# Reading a nanobody interface on a Pleosporales protein

The target is a peptidase A2 domain-containing protein from Pleosporales.

Target sequence: MDTLPSPFSIEVNGKPIAKIGDGESTKTQAKVDSGSDAAVFELKNGRLGCGGWMLGRNLTEDRSMLPKKVLWFKMAEEQERTIQPVTAEKDGDSYVLMFGGKRLIEEDGDVLASLFDDELPIVIVKMK

Starting nanobody: EVQLVESGGGLVQAGGSLRLSCVASGIDVRTAYMAWYRQPPGNERDWVATIFRSRIDYADSVKGRFTVSRDNAKNTLYLQMNSLEPEDTATYYCWDNEFDIWGQGTLVTVSS

Co-folded model of the target and the binder:
């Protein structure tokens, strides 16, 4: 599904995806941080939004098998077609998010998408 | 302003070695998500290798022969190319994922 009914936050290994600051430039690396305000997202038509920002993978990525960056995009400066869609699948009482069809991981505070399905962290979608 | 400048290309005999440099400005190679690509004459750019933090991945055609490394003090990415073959003849480009910035390229010619 490409739309969820209410706002939510996202945790990766118990750490929330942090709210993006006003001074950041477009295409900024998304972070998890327990000491920061959690971003509150809405998913609509494959667009994962938070305020004036979208979260996702860039459409153009390198051809390696390394994890892919999950970035913040300023909606005023970026077109939605340059960002890969985000989808959700129901999993019991919660949801599994897919970033261009791939699952989230975290490494040294960076939010990434893994091209592989093994050794995935616990990702929690907290509906509001 | 983000800028990438490649150097170190030249003519080398098959079986030889060459080291390419990519000097970066406006990004930190220590943490950057960067890659080497090459464009053989009359062909499209082909992926060679990618580096991100401690992770490195290589195209199958160069595994075991090419090595990527960094000099953080010089903010420079290297491509060490060993056991060169005529098929390695190409213009080699450095690329940064975050800004989608390419260098101008450096030509490598491998003679038989």
């Amino acid at each position: 599904m490409d739309t969820l009914p209410s706002p939510f936050s996202i945790e990766v290994n118990g750490k929330p995806i942090a709210k993006i600051g006003d001074g950041e430039s477009t295409k900024t690396q998304a972070k998890v941080d327990s000491g920061s305000d959690a971003a509150v997202f809405e998913l609509k038509n494959g667009r994962l939004g938070c305020g004036g920002w979208m979260l996702g993978r860039n459409l153009t990525e390198d051809r390696s098998m390394l994890p892919k960056k999950v970035l913040w995009f300023k909606m005023a400066e970026e077109q939605e077609r340059t960002i890969q869609p985000v989808t959700a699948e129901k999993d019991g009482d919660s949801y599994v998010l897919m970033f261009g069809g791939k699952r989230l991981i975290e490494e040294d505070g960076d939010v990434l998408a893994s091209l592989f399905d093994d050794e995935l962290p616990i990702v929690i979608v907290k509906m509001k | 302003e983000v800028q990438l400048v490649e150097s170190g290309g030249g003519l080398v005999q098959a079986g030889g070695s060459l080291r390419l440099s990519c000097v970066a400005s406006g990004i930190d190679v220590r943490t950057a998500y960067m890659a080497w690509y090459r464009q053989p004459p009359g062909n499209e750019r082909d992926w060679v290798a990618t580096i991100f933090r401690s992770r490195i991945d290589y195209a199958d055609s160069v595994k075991g022969r090419f090595t990527v490394s960094r000099d953080n003090a010089k903010n420079t990415l290297y491509l060490q190319m060993n056991s060169l073959e005529p098929e390695d003849t190409a213009t080699y480009y450095c690329w940064d994922n975050e800004f989608d910035i390419w260098g101008q390229g450096t030509l490598v010619t491998v003679s038989s």

Every structure here is predicted, and each verdict on binding is computed from those structures rather than measured.

## The loops around target Asp62 and Lys69

Problem: Binder Tyr33 hydrogen-bonds to the target's Asp62 and Pro67 backbone and rests against Lys69. Binder Ile56 grazes target Leu66, while binder Asp57 contacts target Ser64, Met65 and Leu66. What follows from histidine in place of Tyr33, threonine in place of Ile56 and glycine in place of Asp57?

Solution: This step is predicted to be severely damaging, so the starting design remains the parent, the best design so far. No reliable complex emerges, and the replacements cannot be judged separately.

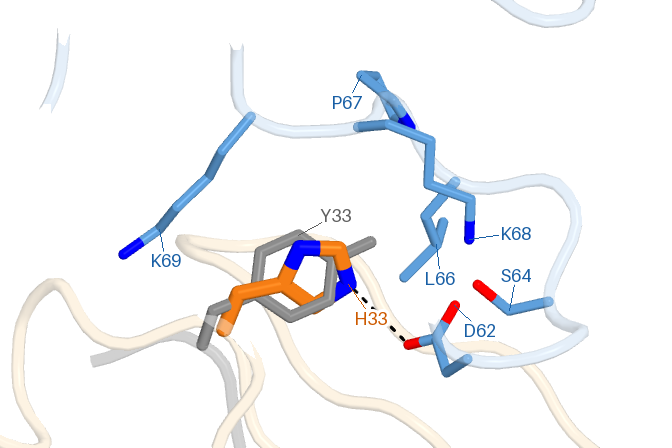
Histidine (orange) in place of binder Tyr33 (gray), with target residues (blue) including Asp62, Pro67 and Lys69. Dashes in these pictures mark polar contacts in a single prediction; the text counts only contacts that most of the models share.

Problem: Binder Asn97 only brushes target Lys69. How does lysine in place of Asn97 fare?

Solution: By the model, it is far less likely to bind. Its placement is uncertain, but repulsion from target Lys69 is a plausible cause.

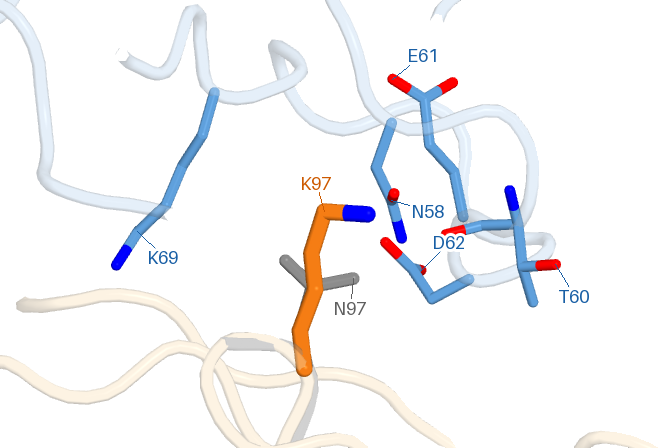
Lysine in place of Asn97, overlaid on the parent's pose near target Glu61, Asp62 and Lys69.

Problem: Binder Phe52 lies against target Leu112, while binder Tyr33 and, faintly, Asn97 touch target Lys69. What about histidine in place of Tyr33, with leucine in place of both Phe52 and Asn97?

Solution: The combination is predicted to be damaging. Without a dependable structure, contacts cannot explain why.

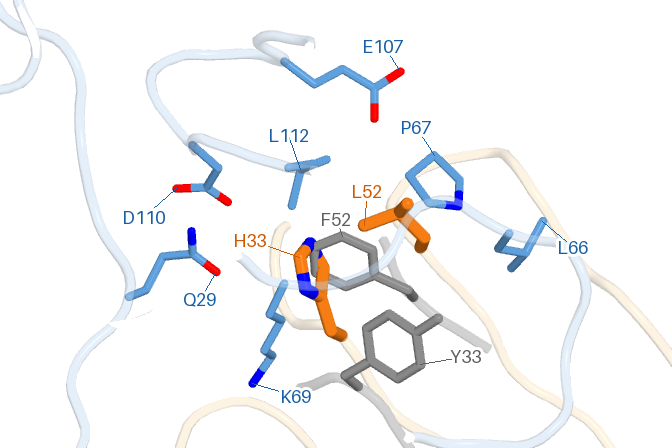
Histidine in place of Tyr33 and leucine in place of Phe52, near target Pro67, Lys69 and Leu112.

## The salt bridges

Problem: Binder Arg53 forms salt bridges with target Asp108 and Asp110, as binder Glu98 does with target Lys69. What comes of lysine in place of Arg53 and glutamine in place of Glu98?

Solution: The pair is predicted to be tolerated, and the parent stays. Lysine keeps the bridges to the aspartates. Binder Gln98 trades its charge pairing for packing on target Lys27 and a hydrogen bond to that residue's backbone, perhaps an even exchange.

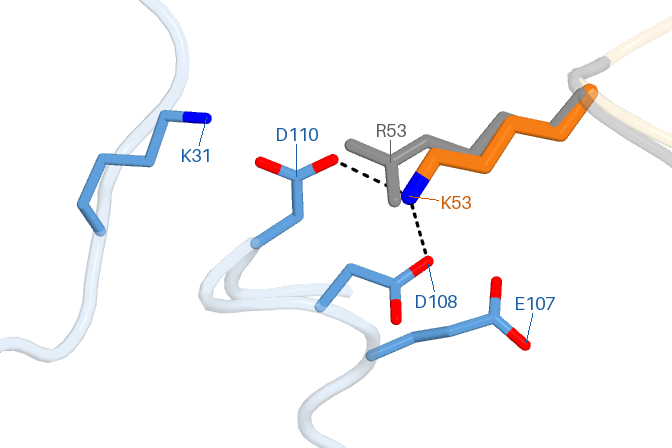
Lysine in place of Arg53, beside target Glu107, Asp108 and Asp110.

Problem: At those same bridges, what happens with leucine in place of Arg53 and aspartate in place of Glu98?

Solution: Predicted binding is about unchanged, and neither is adopted. Binder Asp98 still pairs with target Lys69, while binder Leu53 scarcely reaches target Asp110. This suggests that the bridges from position 53 are dispensable here.

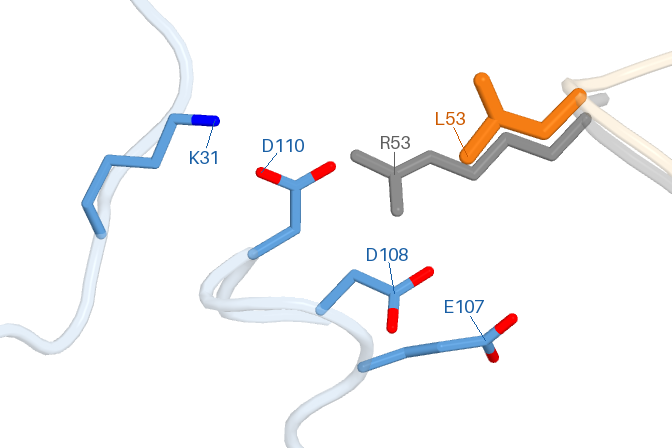
Leucine in place of Arg53, beside target Asp108 and Asp110.

## Binder position 33 and its surroundings

Problem: Recall that binder Tyr33 touches target Asp62, Pro67 and Lys69. What does histidine in place of Tyr33 do alone?

Solution: The model finds this design less likely to bind. Histidine only skims target Asp62 and Lys69, so the shorter side chain seems to miss tyrosine's hydrogen bonds in this setting.

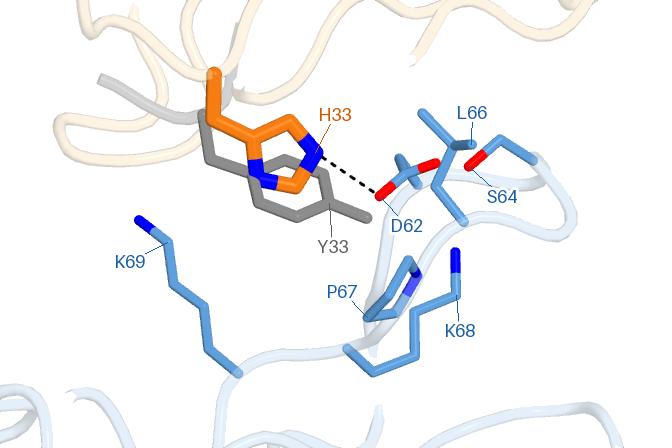
Histidine in place of Tyr33, facing target Asp62, Pro67 and Lys69.

Problem: Binder Arg55 lies along target Leu66 and Pro67 and pairs with Glu107. What if leucine in place of Arg55 accompanies two replacements beside target Lys69, valine in place of Tyr33 and glutamate in place of Asn97?

Solution: Together they are predicted to be tolerated, without displacing the parent. Binder Val33 nestles against target Asp62 and Lys69, and binder Leu55 retains arginine's packing. Binder Glu97 hydrogen-bonds to the backbone of target Asp62, though their negative charges sit close, and binder Tyr37 meets target Arg63. Gains and losses may cancel.

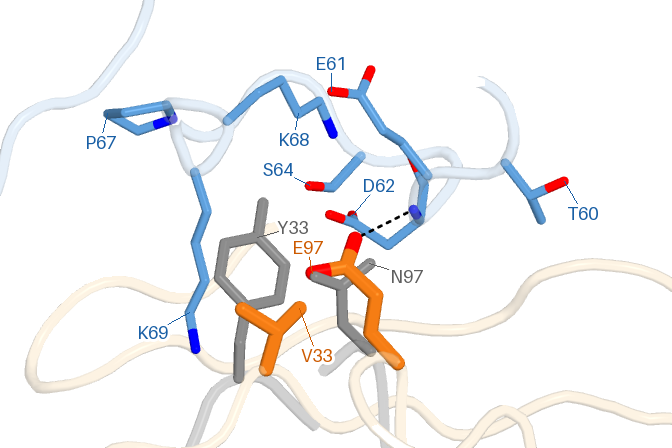
Valine in place of Tyr33 and glutamate in place of Asn97, around target Asp62 and Lys69.

Problem: Binder Thr50, like Tyr33, hydrogen-bonds to target Asp62, and it also touches target Ser64 and Leu66. How do arginine in place of Tyr33, leucine in place of Thr50 and glutamine in place of the lightly engaged Asn97 fare?

Solution: Binding becomes far less likely, by the model, which cannot settle on an arrangement. Leucine lacks threonine's hydroxyl and arginine brings positive charge near target Lys69; either could contribute.

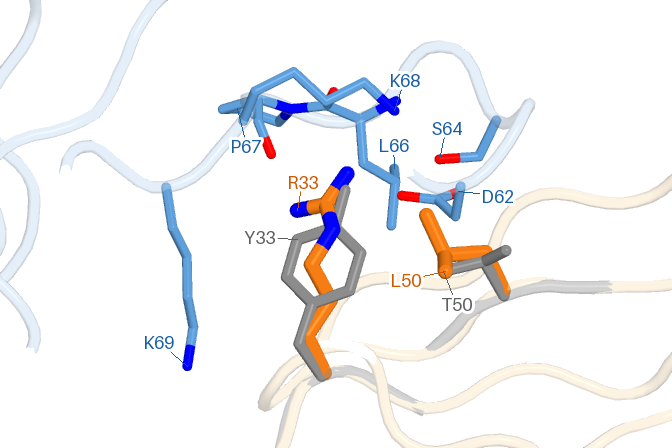
Arginine in place of Tyr33 and leucine in place of Thr50, overlaid on the parent's pose near target Asp62, Ser64 and Lys69.

Problem: Binder Tyr33 both packs and hydrogen-bonds at target Asp62. What results from leucine in place of Tyr33 alone?

Solution: It is predicted to be very damaging, with no trustworthy pose. Lost hydrogen bonds may matter, but valine also lacks them and is tolerated alongside other replacements, so shape or context probably counts too.

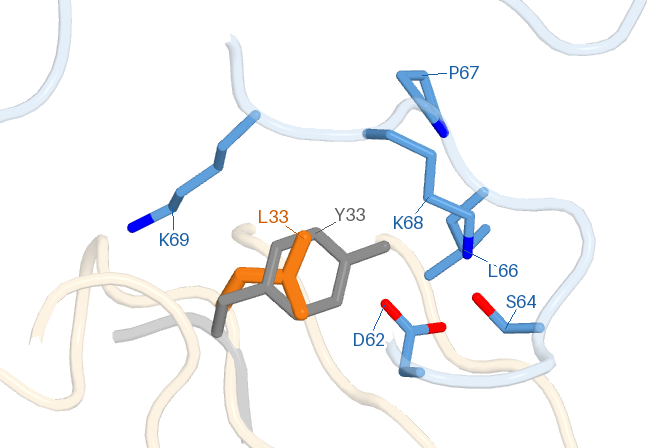
Leucine in place of Tyr33, near target Asp62, Pro67 and Lys69.

Problem: Binder Arg53 and Arg55 engage the target's acidic Glu107, Asp108 and Asp110, and binder Tyr33 engages target Asp62. What about histidine in place of Tyr33, lysine in place of Arg53 and tyrosine in place of Arg55?

Solution: The prediction is a large loss, with no clear binding geometry. Histidine is unfavorable alone and may explain part of it.

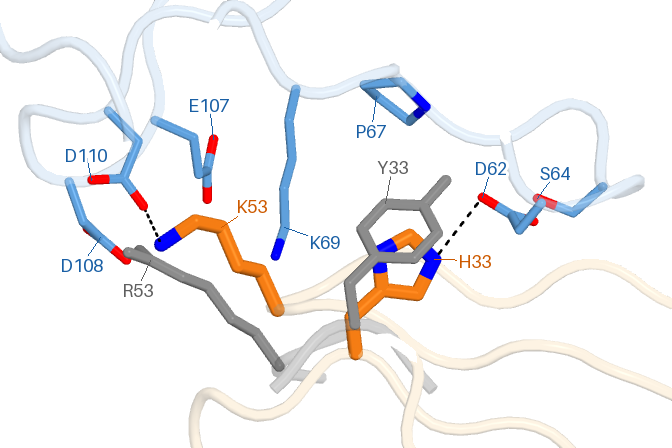
Histidine in place of Tyr33 and lysine in place of Arg53, with target Asp62, Asp108 and Asp110.

## CDR3 and the flanks of CDR1 and CDR2

Problem: Binder Ile56 makes only glancing contact with target Leu66. What does threonine in place of Ile56 do alone?

Solution: It is predicted to be tolerated, leaving the starting design as parent. Threonine is just as marginal a contact, which may explain the indifference, although binder Tyr33 gains a hydrogen bond to target Lys68.

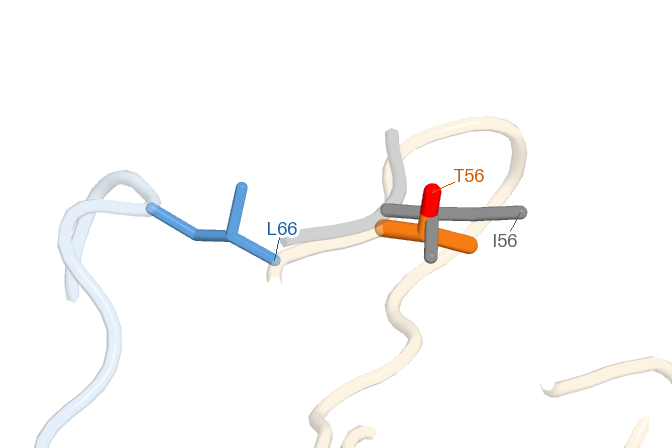
Threonine in place of Ile56, beside target Leu66.

Problem: Target Lys69 meets the binder's Tyr33 ring, the edge of Asn97 and the charge of Glu98. What follows from histidine in place of Tyr33, with glutamine in place of both Asn97 and Glu98?

Solution: This step is predicted to be strongly advantageous and becomes the parent. Binder His33 hydrogen-bonds to the target's Asp62 and Pro67 backbone. The glutamines bond through their backbones to target Asn58, and binder Gln97 leans on target Glu61. Binder Gln98 hydrogen-bonds to the target's Lys69 and Lys27 backbone and packs against Lys69 and Leu71. Elsewhere, binder Tyr37, Phe52 and Trp95 gain packing.

Histidine alone is damaging in the model, and Gln98 brings no gain when paired with lysine at 53, so the replacements probably cooperate to seat CDR3 more closely.

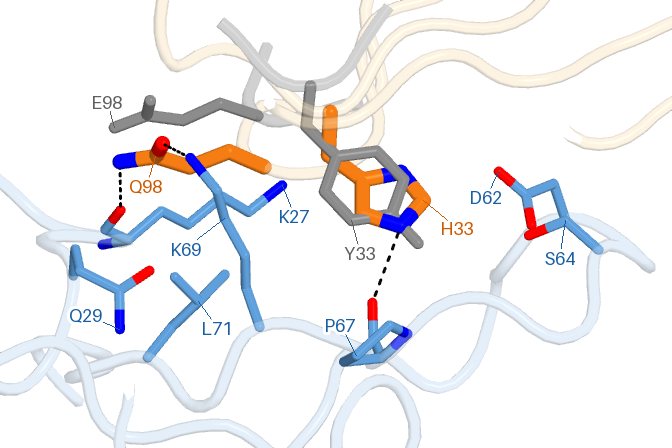
Histidine in place of Tyr33 and glutamine in place of Glu98, with target Lys27, Asp62, Lys69 and Leu71.

Problem: Binder Thr50 still bonds to target Asp62. Binder Phe52 covers target Pro67, Lys69 and Leu112, and binder Trp95 spans target Thr60 to Asp62. What about histidine in place of Thr50, tyrosine in place of Phe52 and arginine in place of Trp95?

Solution: This variant is far less likely to bind, by the model, and cannot be placed reliably. Reshaping these well-packed side chains probably spoils the fit, though none can be singled out.

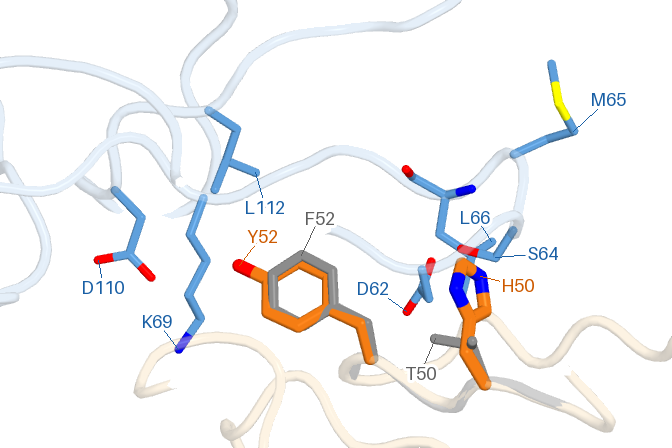
Histidine in place of Thr50 and tyrosine in place of Phe52, overlaid on the parent's pose near target Asp62, Leu66 and Leu112.

Problem: Binder Ile56 still just grazes target Leu66. How does threonine in place of Ile56 fare in this parent?

Solution: Here it is predicted to be advantageous and is carried forward. Its own contact stays faint, while binder Trp47 gains packing on target Asp62. The benefit seems indirect and dependent on the surrounding sequence.

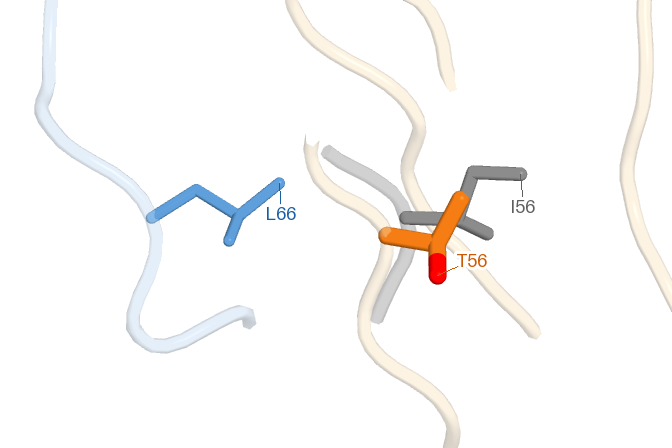
Threonine in place of Ile56, next to target Leu66.

Problem: Binder His33 now bonds to the target's Pro67 backbone and rests on Lys69. What happens with proline in place of His33?

Solution: Severe damage is predicted. Proline still touches target Lys69 but cannot donate a hydrogen bond. Binder Gln97 gains a bond to the target's Asp62 backbone, yet binder Tyr37, Trp47 and Gln98 lose packing, suggesting a wider disturbance.

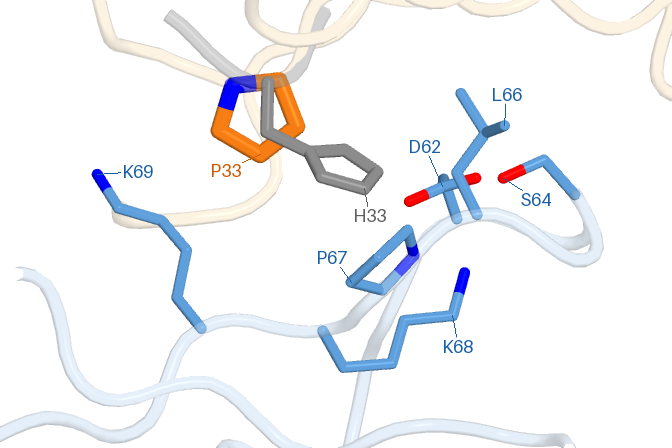
Proline in place of His33, near target Asp62, Pro67 and Lys69.

Problem: Binder Gln97 lies against target Glu61, its backbone bonded to target Asn58. What does asparagine in place of Gln97 do?

Solution: The reversion is less likely to bind, by the model. It keeps the bond to target Asn58 and adds one to the Thr60 backbone, and binder His33 regains its bond to target Asp62. However, packing on target Glu61 disappears, as does that of binder Trp47 on Asp62. Glutamine's extra reach apparently outweighs the added hydrogen bonds.

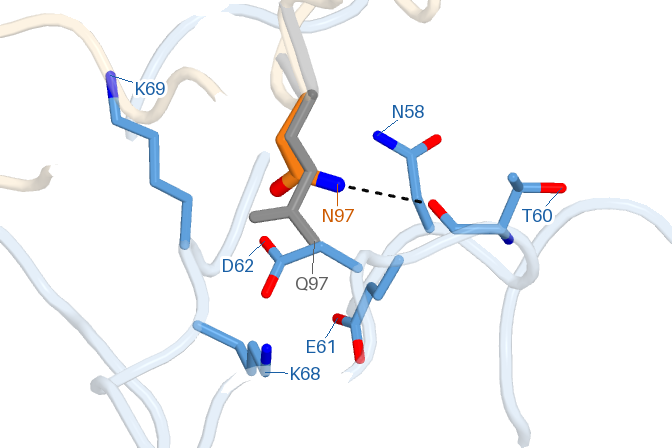
Asparagine in place of Gln97, with target Asn58, Thr60 and Glu61.

Problem: Binder Met34 and Ser54 have no consistent contact with the target. What comes of leucine in place of Met34 and aspartate in place of Ser54?

Solution: The pair is predicted to be advantageous and is kept. Neither new residue steadily touches the target, so their contacts leave the gain unexplained.

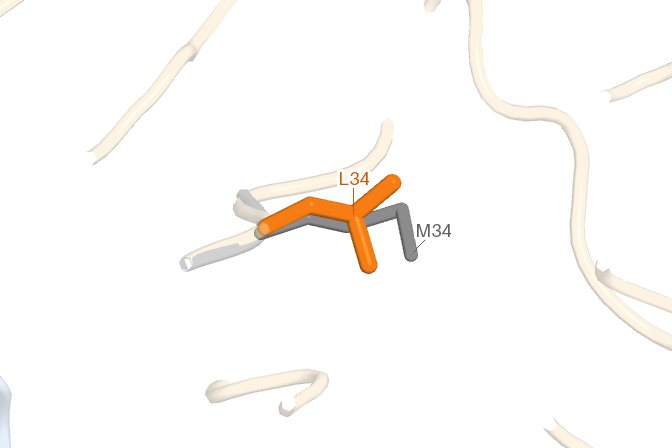
Leucine in place of Met34, with no target residue near enough to draw.

## The whole interface

The best design carries His33, Leu34, Asp54, Thr56, Gln97 and Gln98. By the model, it has a confident interface and is far more likely to bind than the start.

Final nanobody: EVQLVESGGGLVQAGGSLRLSCVASGIDVRTAHLAWYRQPPGNERDWVATIFRDRTDYADSVKGRFTVSRDNAKNTLYLQMNSLEPEDTATYYCWDQQFDIWGQGTLVTVSS

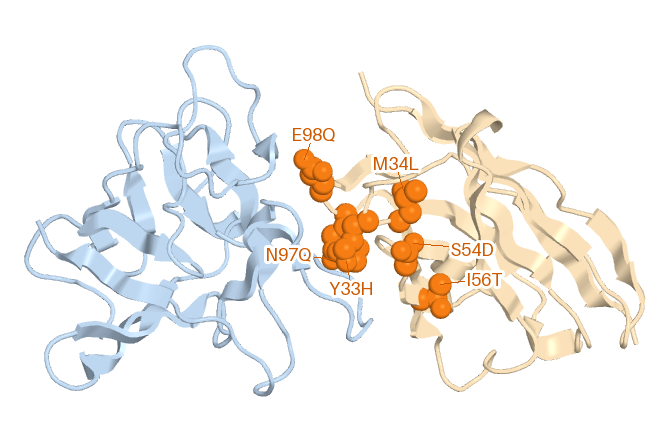
The final complex, with the target pale blue, the binder pale orange and side chains that differ from the start as orange spheres.

The predictions favor a binder that grips the target from Asn58 to Leu71. They prefer histidine at binder position 33 together with neutral, polar glutamines at 97 and 98. Around these, the best design keeps the small hydroxyl-bearing Thr50 at target Asp62, binder Asp57 at the target's Met65 backbone, and aromatic packing from binder Tyr37, Trp47, Phe52 and Trp95.

Binder Arg53 and Arg55 complement the target's acidic patch, although leucine at either is tolerated in certain combinations. At the binder's margins, the model favors Thr56 once histidine and the glutamines are present, and Leu34 paired with Asp54.

The predictions argue against leucine or proline at 33, histidine there on its own, lysine at 97, shortening Gln97, and the joint change to histidine, tyrosine and arginine at 50, 52 and 95.